The target was a bacterial Knr4/Smi1-like domain-containing protein. Its binding site spanned helices, strands and loops, with glycine, alanine and larger hydrophobic residues set among charged side chains. The binder was an antibody Fv, whose heavy chain (HC) and light chain (LC) are each numbered sequentially here. Residues without a chain label belong to the target.

Target sequence: MDLPGMKLAPKGAPKEALDAIAGLPADLRAFLEQHDGGRGKVGSRPLILWNAEQIARESQSQEVSLATPGLLLFGTDGGAEAYGHLARLRERRYGRIPLIAAGAHEFEALSDSLEGLLQALVEGR

Starting Fv: VH: QVQLQQPGSELVRPGASVKLSCKASGYSFTNYSMHWVKQRPGQGLEWIGNIFVFDRDTNYNEKFKRKATLTVDTSSNTAYMELSSLTSEDSAVYFCTVYDLFYWGQGTSVTVSS VL: DVVMTQTPLSLPVSLGDQASISCRSSQSLDRSYGNIKLHWYLQKPGQSPKLLIYKVSYRFSGVPDRFSGSGSGTDFTLKISRVEAEDLGVYFCSQGLDGVVTFGGGTKLEIK

This is the structural model for those sequences.
């Protein structure tokens, strides 16, 4: 996956930090094992990918996460949206949701994979 | 809960500069853009620009490129806007706002006395 | 820049009336799937703007259900089904299509 505008963490997340994240998808885990977060831009859009400790903290403390069972947040666009994985969906479990959302009906499902989500953002979705 | 704290007023002389502050709390300061908005009495809202705190990348409304300078201090979670070469046209309330303008500070009323 | 034209500039009402406020953009805001960054705010005298509706039609927490938003493309509408005294003030729309924010000129909702 080529993310030229991103500055990815040079080290992966500790195993203990990854194991503490309930519902962590396998491909997101694999990414965090190589890079414990990252930040920069995809095209002209800001993108913050949280490290494992932030994922555990922010996903459990955000109002939208408390209102949406099965949602794991792992980043933000630097504005009003968070990126997440909604485990209860049949398909395209990766997407985005407003930080102030009242529940799952505001989740925009974009891809079956983390790589697919990032590619959608590169393409301007 | 997101909070943006701004001083209530500033009285400044024409030709001077003023640096307005916006102290943030209740969210991860470095993850989000901070926006600034101007409102003159009897006029609508004007977007001045934003700063993405992480890399300090700025985007300005063309009208304000020679007027406003946006900066941040991540050690104090504070955003700043400096207004230069003040005239009476700069007398206004200035708001900081975050989460794509979802949460707003109370505004600072700047008065440029002739 | 996307120009937002808001009408009417002044909307006198009696309490209990239905009110309707329009924002029209100079270009379509439909560039992203379900992610139209068109928002509505109420500003009362001496206060900062307060978010009412985000992304065209979603009510912000604590906003009464008498407020509703709709629209697509270039035409967007805020409706208040039964105006109450707390609803008086100036309403603004905003858009952020390409990261540049522009506002409508405002609509003053006032007692006639």
């Amino acid at each position: 996956m080529d993310l030229p505008g991103m500055k990815l963490a040079p080290k992966g997340a500790p195993k203990e930090a990854l194991d503490a994240i309930a519902g962590l998808p396998a491909d997101l885990r694999a990414f965090l094992e190589q890079h414990d977060g990252g930040r920069g831009k995809v095209g002209s859009r800001p993108l913050i990918l949280w490290n494992a400790e932030q994922i555990a903290r922010e996903s459990q403390s955000q109002e939208v996460s408390l209102a949406t069972p099965g949602l794991l947040l792992f980043g933000t666009d630097g504005g009003a949206e968070a990126y997440g994985h909604l485990a209860r969906l049949r398909e395209r479990r990766y997407g985005r949701i407003p930080l102030i959302a009242a529940g799952a009906h505001e989740f925009e499902a974009l891809s079956d994979s983390l790589e697919g989500l990032l590619q959608a953002l590169v393409e301007g979705r | 809960q997101v909070q943006l704290q701004q001083p209530g007023s500033e009285l400044v002389r024409p030709g001077a500069s003023v640096k307005l502050s916006c102290k943030a709390s209740g969210y991860s300061f470095t993850n989000y853009s901070m926006h600034w908005v101007k409102q003159r009495p009897g006029q609508g809202l004007e977007w001045i620009g934003n700063i993405f705190v992480f890399d300090r990348d700025t985007n300005y409304n063309e009208k304000f490129k020679r007027k406003a300078t946006l900066t941040v201090d991540t050690s104090s979670n504070t955003a700043y806007m400096e207004l230069s070469s003040l005239t009476s046209e700069d007398s206004a309330v200035y708001f900081c706002t975050v989460y794509d303008l979802f949460y707003w500070g109370q505004g600072t009323s700047v008065t440029v006395s002739s | 820049d996307v120009v937002m034209t808001q009408t009417p500039l002044s909307l006198p009402v009696s309490l209990g009336d239905q009110a309707s406020i329009s924002c029209r953009s100079s270009q379509s805001l439909d560039r992203s799937y379900g992610n139209i960054k068109l928002h509505w705010y109420l500003q009362k005298p001496g206060q900062s703007p307060k978010l009412l509706i985000y992304k065209v039609s979603y009510r912000f927490s604590g906003v009464p259900d008498r407020f509703s938003g709709s629209g697509s493309g270039t035409d967007f509408t805020l409706k208040i089904s039964r105006v109450e005294a707390e609803d008086l003030g100036v309403y603004f729309c905003s858009q952020g299509l390409d990261g540049v924010v522009t506002f409508g000129g405002g609509t003053k909702l006032e007692i006639k």

Each design was made from, and compared with, the best one so far, called the parent. All structures and outcomes reflect a computer model's view of the interface, not laboratory measurements.

## Design 1: HC Y99→D

With HC Y99→D in place, the target was predicted to be engaged far worse than by the parent. This CDR-H3 tyrosine had rested against L99, and the mutant could not be placed reliably on the target. Aspartate probably failed because a short, charged side chain is a poor cover for leucine.

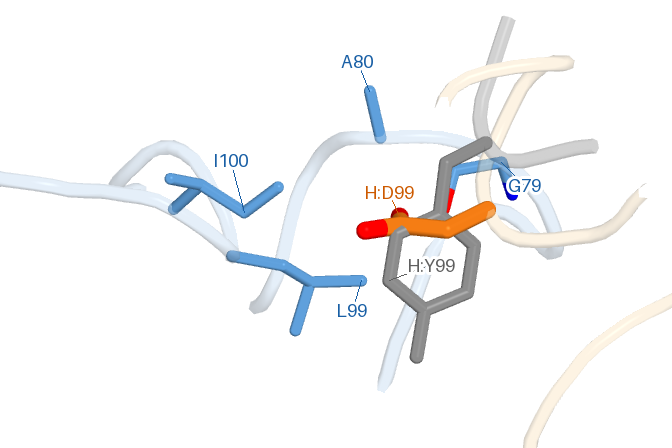
HC Y99→D near G79, A80, L99 and I100, with the old side chain gray, the new one orange and target residues blue. Only one of the repeated predictions is pictured each time, with dashes for its possible hydrogen bonds; only those that persist from model to model count as bonds in the text.

## Design 2: LC Y33→F

LC Y33→F was expected to leave the binder about as potent at binding as the parent. The CDR-L1 tyrosine had lain against R125, and phenylalanine met both G124 and R125. The hydroxyl seemed dispensable, but its removal offered no advantage and was not kept.

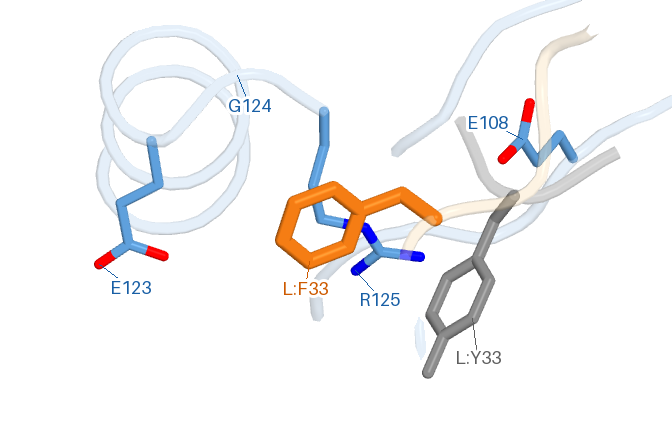
LC Y33→F with target residues E108, E123, G124 and R125.

## Design 3: HC F54→Q and D57→W

The predicted effect of HC F54→Q and HC D57→W on binding was strongly negative. In the parent's CDR-H2, the phenylalanine contacted R39 and I48, while the aspartate formed a salt bridge with K41. No trustworthy complex emerged for the mutant. Losing the ring, losing the charge or adding tryptophan's bulk could each have been responsible.

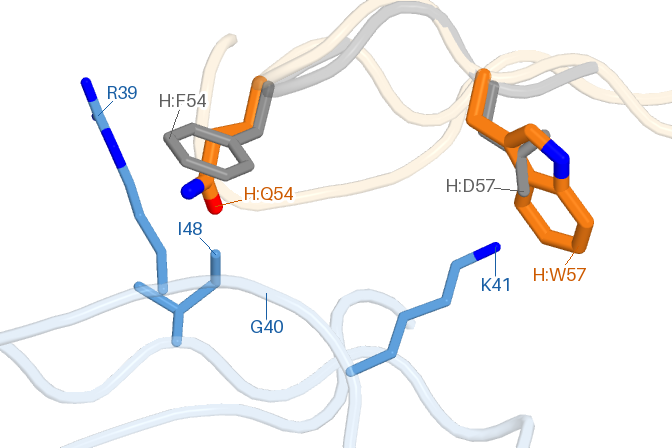
HC F54→Q and HC D57→W overlaid on the parent's pose, with target residues R39, G40, K41 and I48.

## Design 4: HC F54→Y

Against the target, the HC F54→Y variant was predicted to perform worse than the parent. Tyrosine kept the contact with R39 but lost the one with I48. The added hydroxyl may have been hard to accommodate, shifting the ring. Phenylalanine stayed.

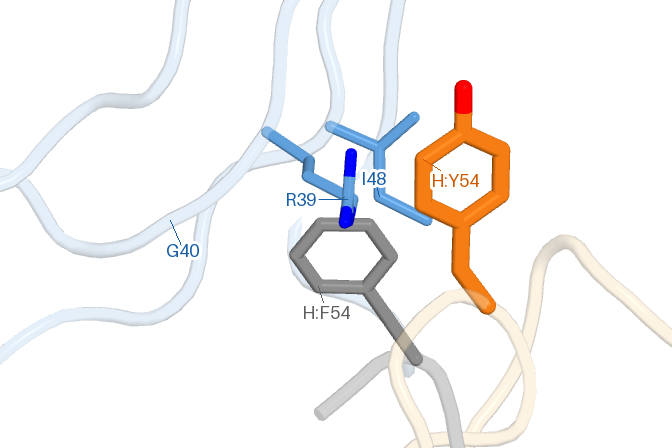
HC F54→Y beside target residues R39, G40 and I48.

## Design 5: LC Y33→I

With LC Y33→I in place, the modelled target was engaged about as well as by the parent. Isoleucine gave up the ring's contact with R125 and only grazed E108, which suggested that the original contact contributed little. The parent was retained.

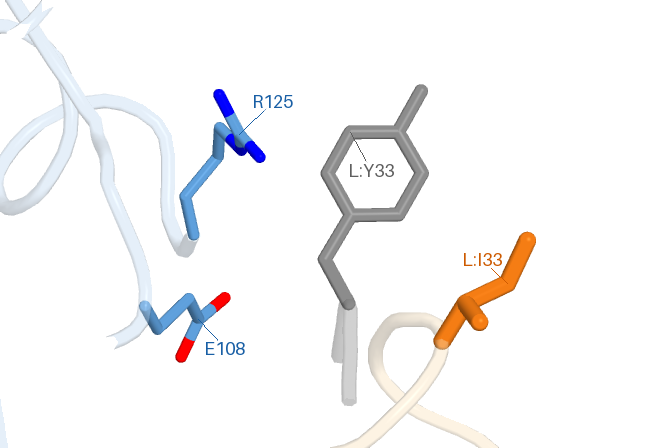
LC Y33→I with target residues E108 and R125.

## Design 6: HC T30→E

HC T30→E was predicted to render the binder more potent at binding than the parent. The CDR-H1 threonine had made no lasting contact, and glutamate merely brushed I48, too little to explain the gain. Attraction between its long, acidic side chain and nearby R39 was one possibility. This design became the parent.

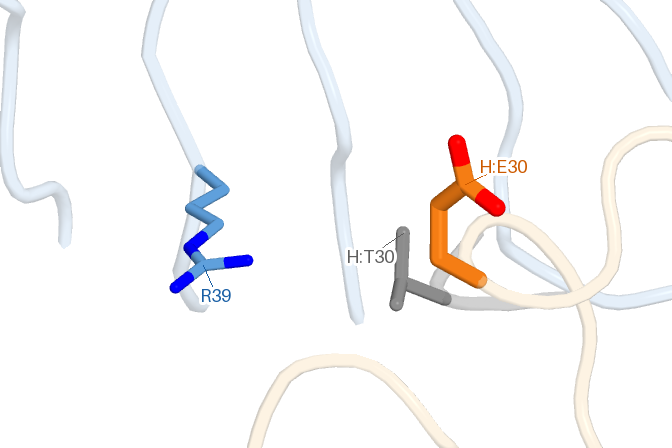
HC T30→E with target residue R39.

## Design 7: LC Y58→F

The computed effect of LC Y58→F on binding was essentially neutral. Either ring at this CDR-L2 position lay against E106, so the contact apparently did not need the hydroxyl. The mutation was not carried forward.

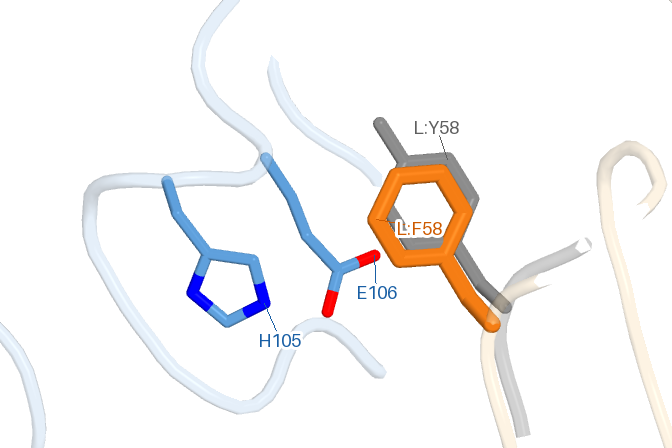
LC Y58→F beside target residues H105 and E106.

## Design 8: HC S33→A and F102→Y

The variant combining HC S33→A and HC F102→Y performed better against the target than the parent in the prediction. In CDR-H1, alanine lost serine's side-chain hydrogen bond to the G78 backbone but preserved the bond between the main chains. In CDR-H3, tyrosine covered A80 and I100 as phenylalanine had, and nearby HC Y99 gained contact with A80. The loops may have settled more snugly, although neither mutation could be credited alone. Both were carried forward.

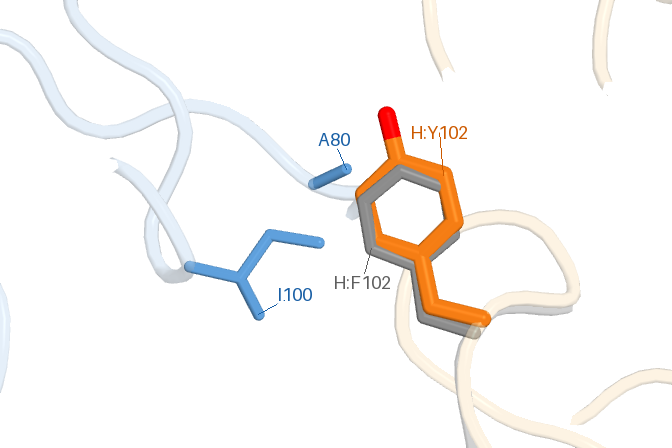
HC F102→Y with target residues A80 and I100.

## Design 9: HC D100→R and LC Y58→D

With HC D100→R and LC Y58→D in place, predicted engagement of the target was far worse than the parent's. HC D100 had sat close to the like-charged D77, but it also fitted against G79 and A80 and hydrogen-bonded to the A80 backbone. LC Y58 had rested on E106.

The mutant had no dependable binding geometry. Arginine may have been too large for its position despite its complementary charge, or the new LC aspartate may have repelled E106. The paired mutations left the cause unresolved.

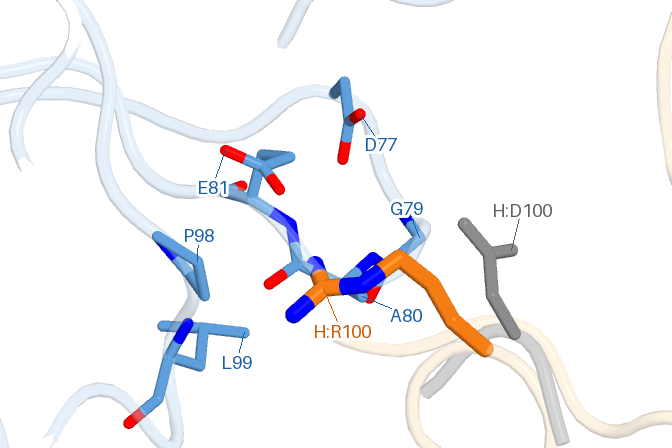
HC D100→R overlaid on the parent's pose, with target residues including D77, G79, A80 and E81.

## Design 10: LC Y33→W

LC Y33→W was expected to leave binding potency about equal to the parent's. Tryptophan lay against G124 and R125, just as tyrosine did in this parent. The larger ring found no new partner and was not adopted.

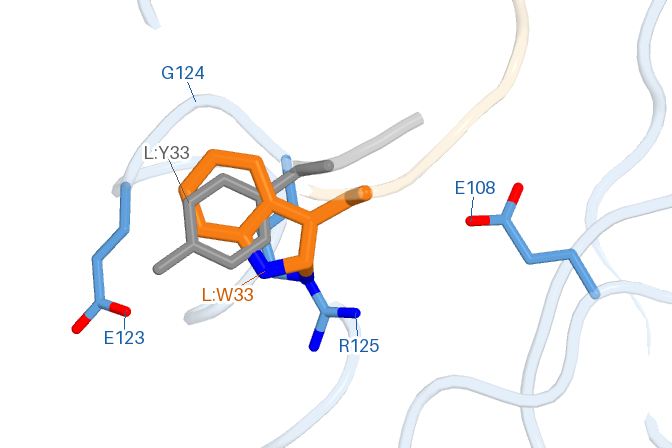
LC Y33→W near target residues E108, E123, G124 and R125.

## Design 11: HC N31→D

The predicted effect of HC N31→D on binding was positive. The CDR-H1 asparagine had only skimmed I48, W50, E58, T76 and G78. Aspartate settled against I48 and formed hydrogen bonds with W50 and Q54, whose side-chain NH groups suit a carboxylate acceptor. These gains apparently outweighed its proximity to the negative E58.

Elsewhere, HC S28 gained a hydrogen bond to Q54, HC F54 reached G40, and HC D55 formed a salt bridge with K41. HC F52 lost contact with G78, and HC D100 was no longer close to D77. Some of the benefit may thus have come from a wider adjustment of the interface. This design became the parent.

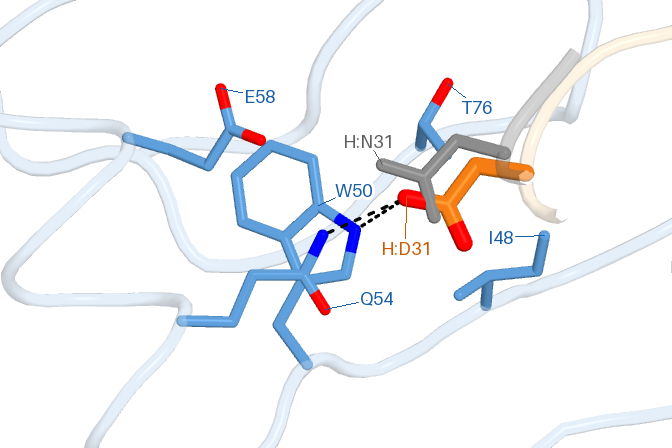
HC N31→D among target residues I48, W50, Q54, E58 and T76.

## Design 12: HC Y103→L

Against the target, the HC Y103→L variant was computed to perform on par with the parent. The CDR-H3 tyrosine had touched I100, whereas leucine made no persistent contact, and the salt bridge from HC D55 to K41 also disappeared. Neither loss seemed costly, perhaps because other residues still engaged I100 and K41. Tyrosine was kept.

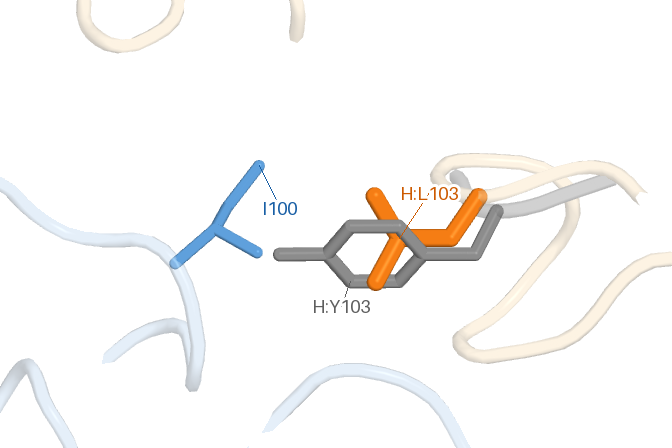
HC Y103→L with target residue I100.

## Design 13: LC Y33→N

With LC Y33→N in place, the target was predicted to be engaged about as well as by the parent. Tyrosine had contacted G124 and R125 and, in this parent, hydrogen-bonded to the G124 backbone. Asparagine made only glancing contact with E108 and R125, again suggesting that little depended on this position. The parent stood.

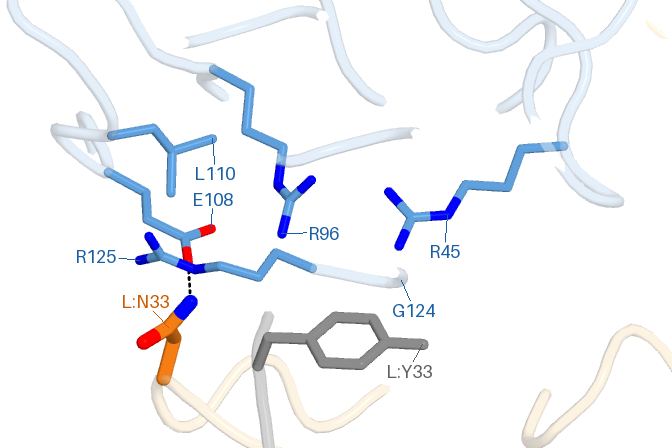
LC Y33→N with target residues including E108, G124 and R125.

## Design 14: LC F60→Y

LC F60→Y left the binder's predicted binding potency about level with the parent's. Both rings at this CDR-L2 position leaned on I100, and the hydroxyl added no hydrogen bond to the target. The mutation was not kept.

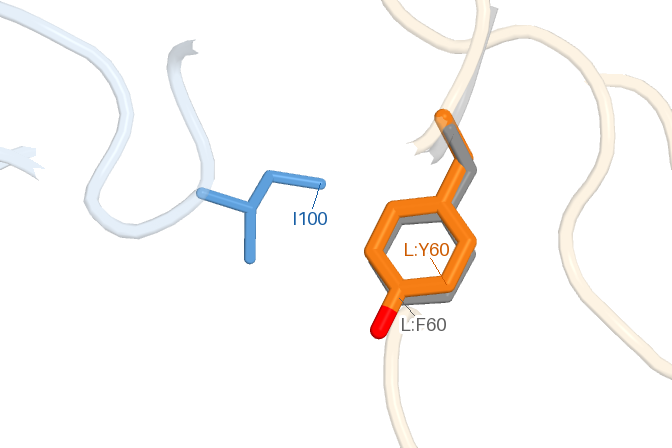
LC F60→Y beside target residue I100.

## Design 15: HC S28→T and Y102→F

The modelled effect of HC S28→T and HC Y102→F on binding was roughly neutral. In CDR-H1, threonine kept serine's hydrogen bond to E58 but lost that to Q54, while the restored CDR-H3 phenylalanine still covered A80 and I100. This hinted that the HC Y102 hydroxyl had mattered little in design 8, although the accompanying mutation prevented a clean test. Neither was retained.

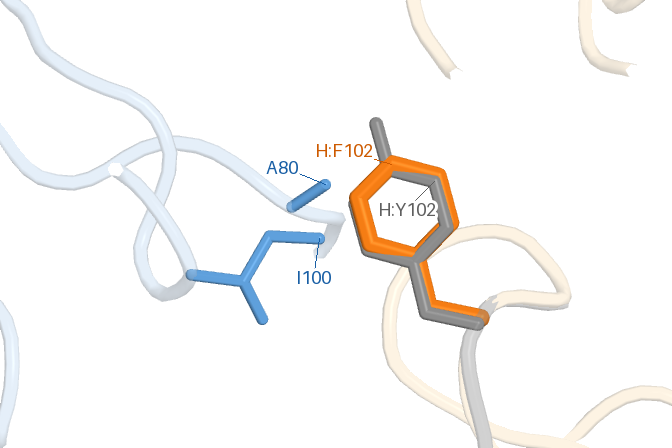
HC Y102→F with target residues A80 and I100.

## The resulting interface

Design 11 was the best overall. It carried HC T30→E, N31→D, S33→A and F102→Y, and was predicted to bind far better than the starting Fv, through a confidently modelled interface.

Final Fv: VH: QVQLQQPGSELVRPGASVKLSCKASGYSFEDYAMHWVKQRPGQGLEWIGNIFVFDRDTNYNEKFKRKATLTVDTSSNTAYMELSSLTSEDSAVYFCTVYDLYYWGQGTSVTVSS VL: DVVMTQTPLSLPVSLGDQASISCRSSQSLDRSYGNIKLHWYLQKPGQSPKLLIYKVSYRFSGVPDRFSGSGSGTDFTLKISRVEAEDLGVYFCSQGLDGVVTFGGGTKLEIK

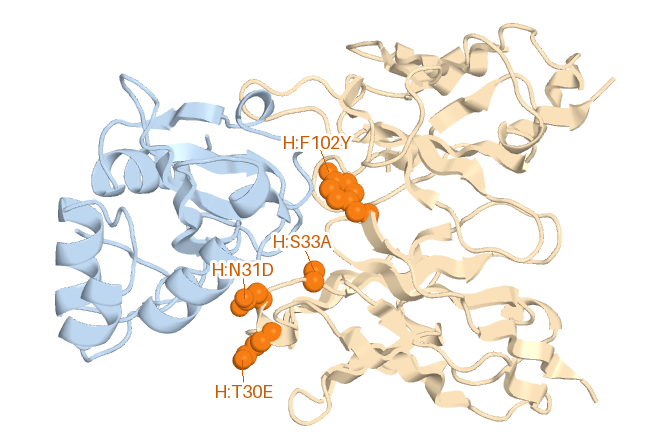
The final complex, with the target pale blue, the binder pale orange and side chains that differ from the start as orange spheres.

The predictions favored aromatic side chains over the target's hydrophobic surface: HC Y32 and Y99 on L99, a ring at HC 102 on A80 and I100, and LC Y54 and F60 on I100. Smaller residues lay along the G78–A80 loop, where HC A33 bonded through its backbone and HC D100 fitted closely.

Around this center, they favored acidic residues facing cationic groups or hydrogen-bond donors. In the final complex, HC E30 formed a salt bridge with R39, HC D31 bonded to W50 and Q54, and HC D55 and D57 paired with K41. LC K55 supplied the opposite charge for E81, although it, like HC Y32, HC D55 and LC Y54, was never varied.

The predictions argued against aspartate at HC 99, tyrosine in place of HC F54, and the combinations of HC Q54 with HC W57 and HC R100 with LC D58. Varying LC 33, placing leucine at HC 103, or exchanging phenylalanine and tyrosine at LC 58 or 60 was tolerated but brought no predicted gain.